Substitutions in a nanobody against a CUB domain-containing protein

The starting design is a 123-residue nanobody (VHH) that rests all three CDR loops on a patch of strands and loops in its target, a CUB domain-containing protein from Onchocercidae.

Target sequence, possibly one domain of the protein: MNISGTPKCGGELWANKDYQTIESNDLNGNIHCVWRIRSEARVLIYVDELQLPCKETCTSYLELKFKEDMIPTGSRHCCGPPNVWIASEKDTIIIIYSTNTLIDGSGIWRFKLRYVLCKF

Starting design: QVQLVESGGGLVQAGGSLRLSCAASGRISKDMAIGWFRQAPGKERESVAAIILNGPNTHYADSVKGRFTISRDNSKNTVYLQMNSLKPEDTAVYYCAAQELPTSYEEEDFQYWGQGTQVTVSS

Backbone model:
């Protein structure tokens, strides 16, 4: 359910041997989208594009939860992409895309990432 | 289009150390993963360690964890395998291998292979 009033986004995804993508596309305004990516082993991701306001503490962010414990806040990224491959500790990665126009104003905010089954 | 050359093999006494180098040339990408495999006489080739060139991600076989360390020097397109506390069971031909996009440490996912370097651990 999208509590920010934006178009529906997020969902459950399955990683296989073929690279697949998630991207923000038409999402604008106050956004809070959650994807859960699962696989038979581990999940590997690479953030191909990220454009969000540059701040020391990200108020709009792409959050990557790749550790076994999903309760703590994951790795939050803004400004540009982290430029590294990331593999999950177990069989799941959670991706959270959150934008806040009250704090960061309007802009062209976007991301694109690819994911794949990882047997590393 | 990618060539891999192993070096650093040799004869060493049990408990000793050896450092293998894998020099990569040709069309090298930061997205590649490079791994070390080994094959002892009469046995199937097995994964030893692997590293994604653009990331902190590594893999180690259980039999070598805590004794072997894989590392890289991207400025030289070279991956190293530091082998400590060597055992006679580590005796094998060690191969360097590369995959164009990272997916697994499984032998079938590596497209490029070196010719191998012999490591012999005497008791």
């Amino acid at each position: 359910m999208n509590i920010s009033g934006t178009p529906k986004c997020g969902g459950e995804l399955w990683a296989n041997k073929d690279y697949q993508t998630i991207e923000s596309n038409d999402l604008n305004g106050n956004i809070h989208c959650v994807w859960r990516i699962r696989s038979e082993a581990r999940v590997l991701i690479y953030v191909d594009e990220l454009q969000l306001p540059c701040k020391e503490t990200c108020t709009s962010y792409l959050e990557l939860k790749f550790k076994e414990d999903m309760i703590p806040t994951g790795s939050r990224h803004c400004c540009g992409p982290p430029n590294v491959w990331i593999a999950s500790e177990k069989d799941t990665i959670i991706i959270i895309y959150s934008t806040n126009t009250l704090i960061d104003g309007s802009g062209i905010w976007r991301f694109k990432l690819r994911y794949v089954l990882c047997k590393f | 289009q990618v060539q891999l050359v192993e070096s650093g093999g040799g004869l060493v006494q049990a408990g000793g150390s050896l450092r293998l180098s894998c020099a990569a040339s040709g069309r090298i990408s930061k997205d590649m993963a490079i791994g070390w495999f080994r094959q002892a006489p009469g046995k199937e080739r097995e994964s030893v360690a692997a590293i994604i060139l653009n990331g902190p991600n590594t893999h180690y076989a259980d039999s070598v964890k805590g004794r072997f360390t894989i590392s890289r020097d991207n400025s030289k397109n070279t991956v190293y395998l530091q082998m400590n506390s060597l055992k006679p069971e580590d005796t094998a031909v060690y191969y360097c291998a590369a995959q164009e996009l990272p997916t697994s440490y499984e032998e079938e996912d590596f497209q490029y292979w070196g010719q191998g370097t012999q490591v012999t651990v005497s008791s």

Numbering is sequential along each chain, with no antibody scheme. In CDR1, D31 hydrogen-bonds to and lies against target W85. In CDR2, I52 touches target L44, W85 and F120, while N54 bonds to the backbone of target N83 and W85. CDR3 runs from target Y19, past L44 and W85, to K119 and F120.

All structures and binding effects here come from a model and its scoring, not from measurement. Each trial alters the best design so far, called the parent.

Problem: What does S104G, in CDR3, do to predicted binding?

Solution: It weakens it. Serine rests against target K119, whereas the variant cannot be placed reliably. Glycine may loosen the loop, but there are no dependable contacts to check.

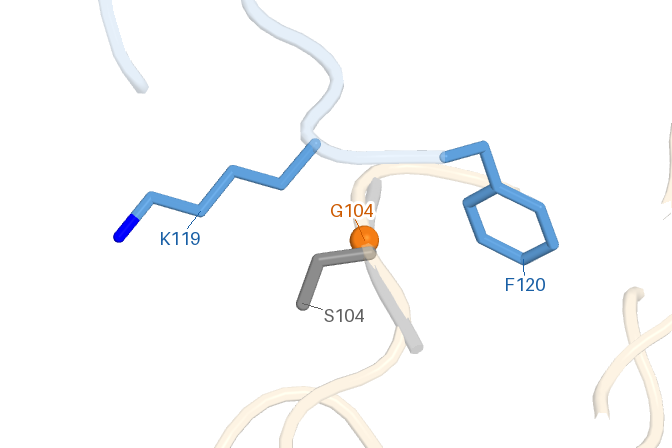
S104G beside target K119 and F120, with the old side chain gray, the new one orange and target residues blue. In every panel, a dashed line is a polar contact in that particular model; the text counts only contacts that most of the models share.

Problem: Does removing a CDR3 hydroxyl with Y105F matter?

Solution: The predicted effect is about neutral, so the parent stays. The ring keeps target F120 and trades K119 for C118. Binder H59 gains a hydrogen bond to target R42, and binder E106 a salt bridge to target K119, but binder A33 and I52 leave F120. These changes may cancel out.

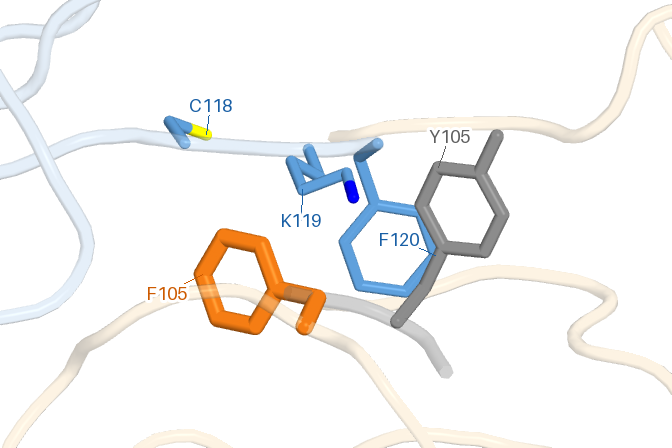
Y105F with target C118, K119 and F120.

Problem: How does the CDR3 pair T103N+S104G fare?

Solution: It is inferior by the score. Both original residues engage target K119, T103 through a backbone hydrogen bond. The variant has no trustworthy pose, and since S104G alone also loses, asparagine's role is unclear.

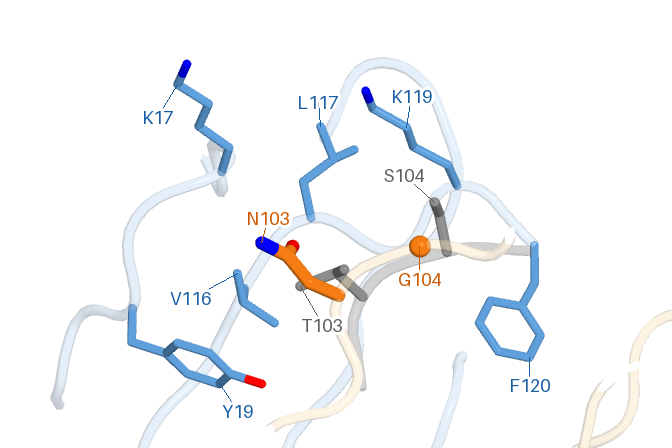
T103N+S104G amid target K17, Y19, V116, L117, K119 and F120.

Problem: What follows from trimming a CDR2 side chain with N57A?

Solution: A large predicted gain, and a new parent. Asparagine grazes target W85, I86 and A87; alanine grazes A87 and F120. Removing a polar amide from nonpolar surroundings may help, though such faint contacts do not explain the size of the gain.

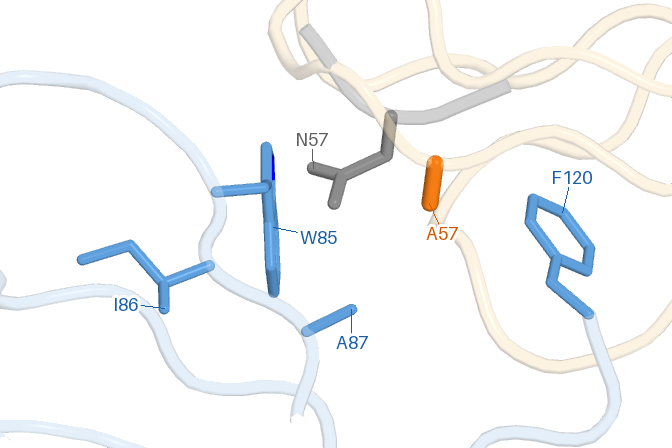
N57A near target W85, I86, A87 and F120.

Problem: And if CDR3 takes a larger hydrophobic residue, L101W?

Solution: Predicted binding is weaker. Tryptophan keeps leucine's contact with target Y19 and also reaches R114. The contacts give no clear reason for the loss, but touching more is evidently not enough.

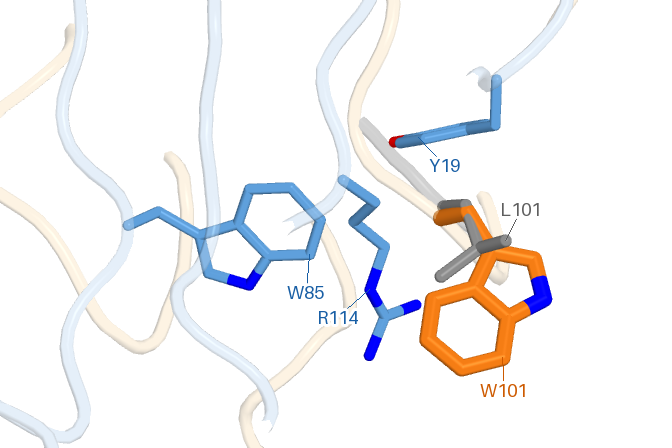
L101W with target Y19, W85 and R114.

Problem: What happens when P102I replaces the CDR3 proline?

Solution: The predicted effect is strongly negative. Isoleucine retains the backbone bond to target Y19 and the packing against L44 and W85, even adding F120. However, binder T103 loses a hydrogen bond to the backbone of target L117. Proline's ring may be setting the loop's shape.

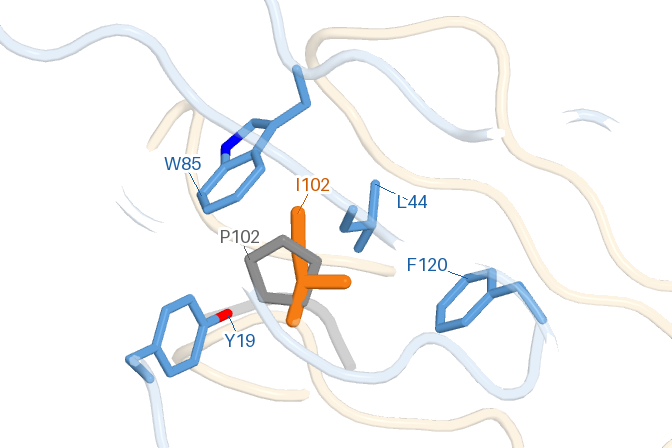
P102I among target Y19, L44, W85 and F120.

Problem: How does Y105F behave now that the parent carries N57A?

Solution: It is expected to enhance affinity, and is kept. In this parent, tyrosine touches only target K119. Phenylalanine lies against C118 and F120 and bonds backbone to backbone with K119, while binder S47 reaches target F120 and binder H59 bonds to target R42. A substitution's value can depend on its background.

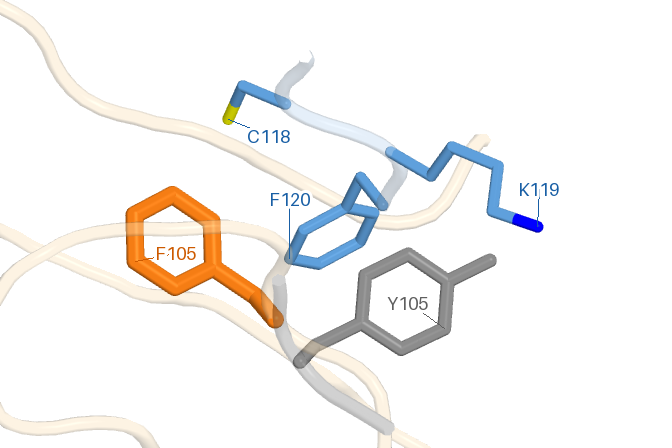
Y105F in the N57A background, with target C118, K119 and F120.

Problem: What does T103L do in the middle of CDR3?

Solution: It brings a large predicted loss. Threonine brushes target L44, V116, L117 and C118, whereas leucine meets K17. Binder L101 loses target W85, binder S104 loses target C118, and the bond from binder H59 disappears. Leucine may be too bulky here, displacing its neighbors.

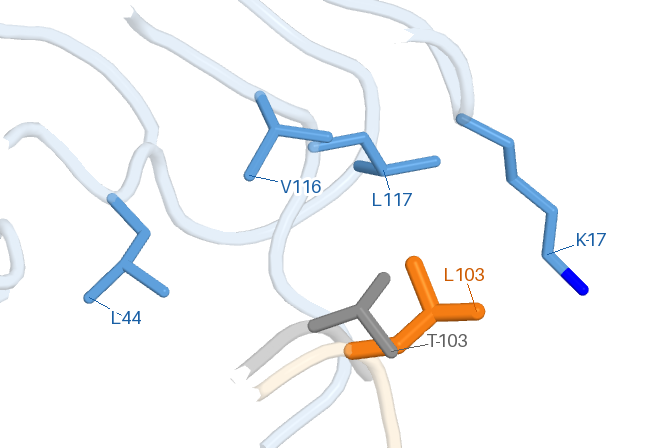
T103L with target K17, L44, V116 and L117.

Problem: How does CDR2 respond to N54R?

Solution: The substitution is expected to reduce affinity. Asparagine touches target V84 and bonds to the backbone of N83 and W85. Arginine leans on target Y46 and W85 without those bonds, which probably anchor the loop.

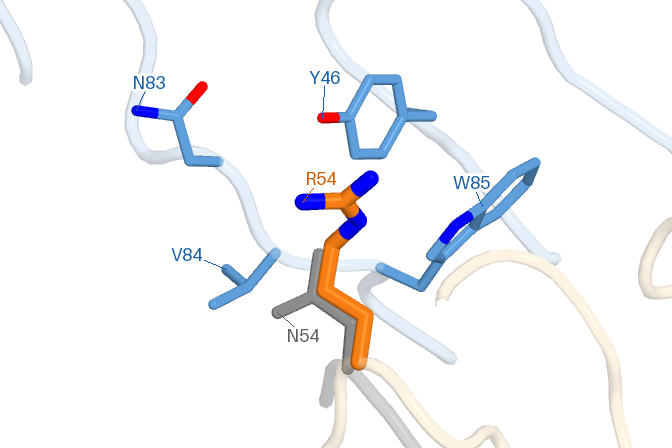
N54R alongside target Y46, N83, V84 and W85.

Problem: What about A57R+E106D, spanning CDR2 and CDR3?

Solution: Predicted binding is much weaker, and the pose is uncertain. In the parent, A57 skims target A87 and E106 forms a salt bridge with target K119. Arginine could crowd the interface, or the shorter aspartate could fall out of reach; this trial cannot separate them.

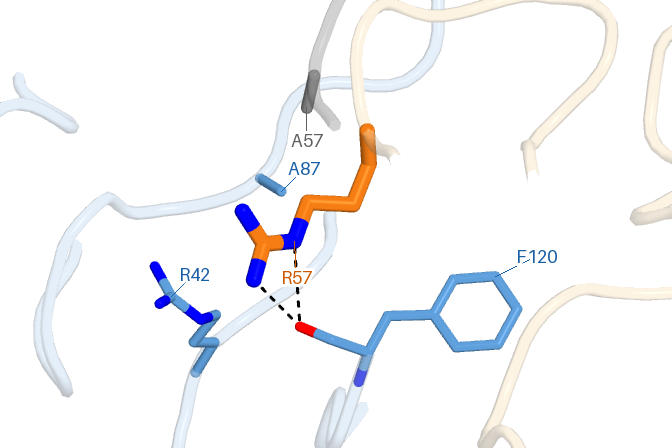
A57R near target R42, A87 and F120.

Problem: Suppose side chains shrink in both loops, with H59A+T103G?

Solution: The predicted effect is positive, and both substitutions join the parent. Alanine keeps target F120 but gives up histidine's bond to target R42, which now bonds to the backbone of binder T58. Glycine, like threonine, makes only glancing contact. Binder A61 reaches target F120, and binder P102 regains target L44. Smaller residues may let the surfaces settle together, though neither can be credited alone.

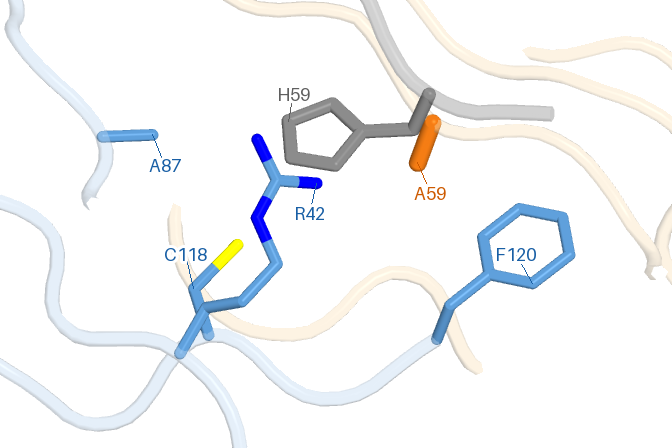
H59A with target R42, A87, C118 and F120.

Problem: What is the effect of D31P in CDR1?

Solution: The variant is far inferior by the score. Aspartate both bonds to and rests on target W85, while proline holds no consistent contact. Losing that hold is the likely cause.

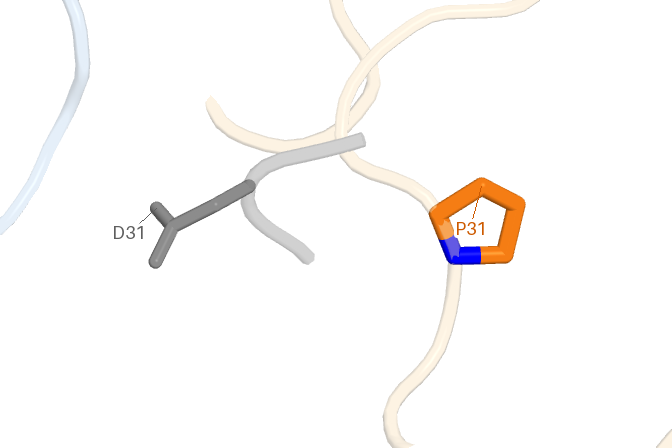
D31P, with the old binder overlaid on the new pose and no target residue near enough to draw.

Problem: What if prolines in CDR2 and CDR3 change together, as P56F+P102S?

Solution: A large predicted loss follows. Position 56 only grazes target W85 either way. S102 lacks proline's backbone bond to target Y19 and its packing against L44 and W85. That points toward P102S, although it is not tested alone.

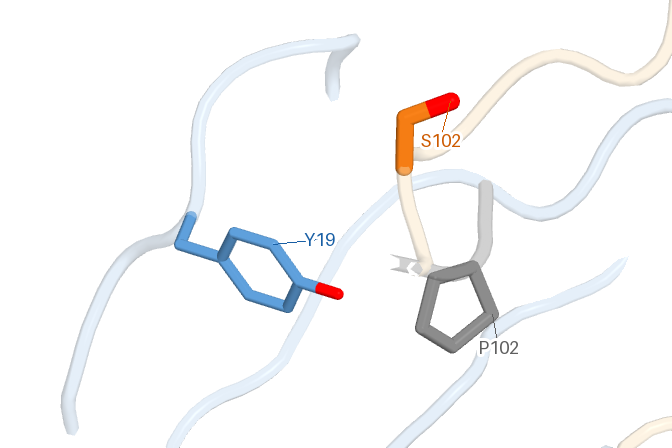
P102S near target Y19, with the old binder overlaid on the new pose.

Problem: How does adding a CDR2 side chain with G55Q turn out?

Solution: It is expected to reduce affinity sharply. Neither residue makes much contact, but neighboring N54 loses target V84 and its backbone bond to W85, and binder D31 stops packing against W85. Glycine may permit a turn that glutamine disfavors.

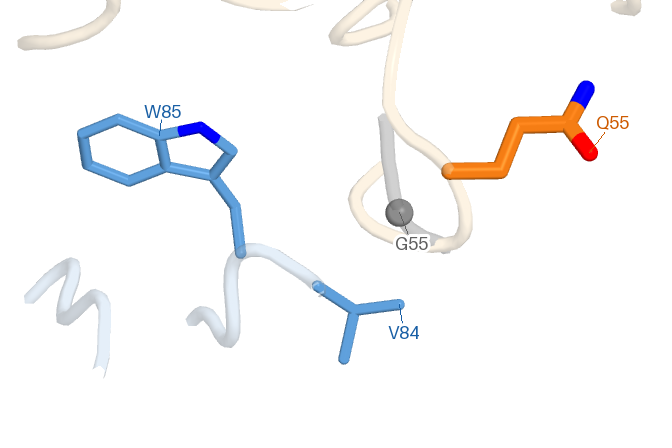
G55Q beside target V84 and W85.

Problem: What does an aromatic residue do in CDR3, with P102W?

Solution: Predicted binding is far weaker. Tryptophan meets target K17 instead of Y19, L44 and W85, and binder L101 takes over the Y19 bond and L44 contact. The loop appears to shift, again suggesting a structural role for proline.

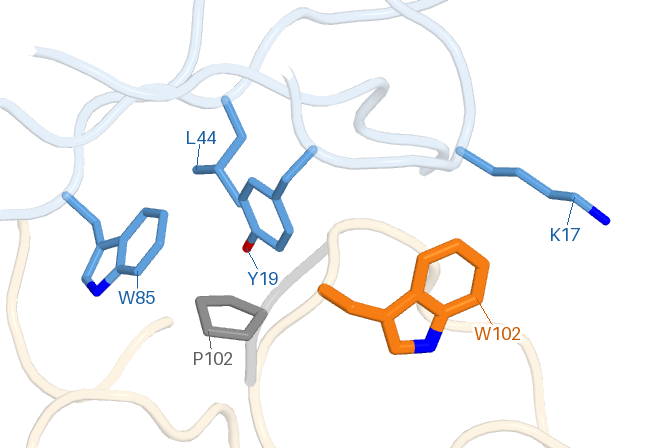
P102W with target K17, Y19, L44 and W85.

Problem: What comes of placing a positive charge in CDR3 with S104K?

Solution: The predicted effect is negative. Serine bonds to the backbone of target L117 and K119; lysine merely rests against L117. Binder E106 also loses a salt bridge to target K17. Together with S104G, this suggests that the small hydroxyl side chain matters.

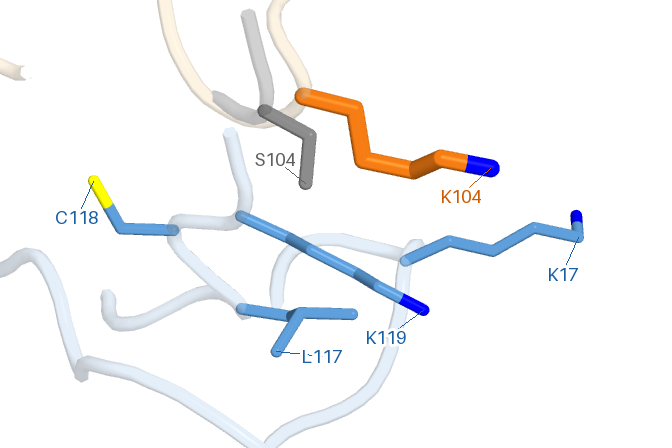
S104K among target K17, L117, C118 and K119.

The best design carries N57A+H59A+T103G+Y105F. Its predicted binding is far stronger than the starting design's, and its interface is modelled with confidence.

Final design: QVQLVESGGGLVQAGGSLRLSCAASGRISKDMAIGWFRQAPGKERESVAAIILNGPATAYADSVKGRFTISRDNSKNTVYLQMNSLKPEDTAVYYCAAQELPGSFEEEDFQYWGQGTQVTVSS

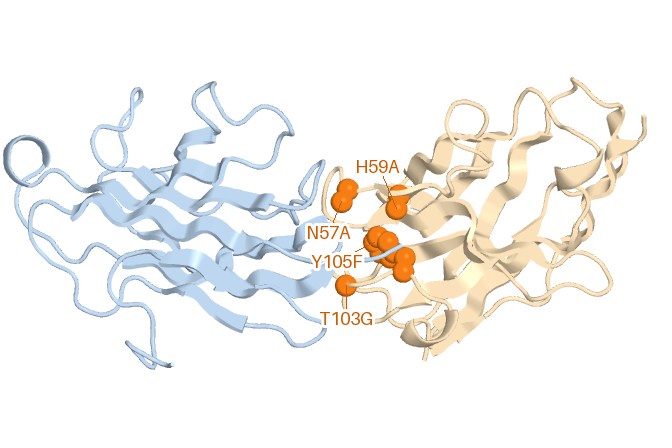
The final complex, with the target pale blue, the binder pale orange and side chains that differ from the start as orange spheres.

What, then, does this target want? The predictions favor surrounding target W85 with binder D31, I52, N54, L101 and P102, mixing hydrogen bonds with nonpolar packing. Around target F120 they favor binder F105 and the small S47, A59 and A61. Binder S104 supplies bonds to the target backbone, while acidic E106 pairs with target K17 and K119, and binder D109 with target K17.

They also favor alanine at binder position 57, small residues at 59 and 103 together, and keeping G55 and P102, which probably shape their loops. They argue against added bulk at 101 through 104, and against giving up the hydrogen bonds at 31, 54 and 104.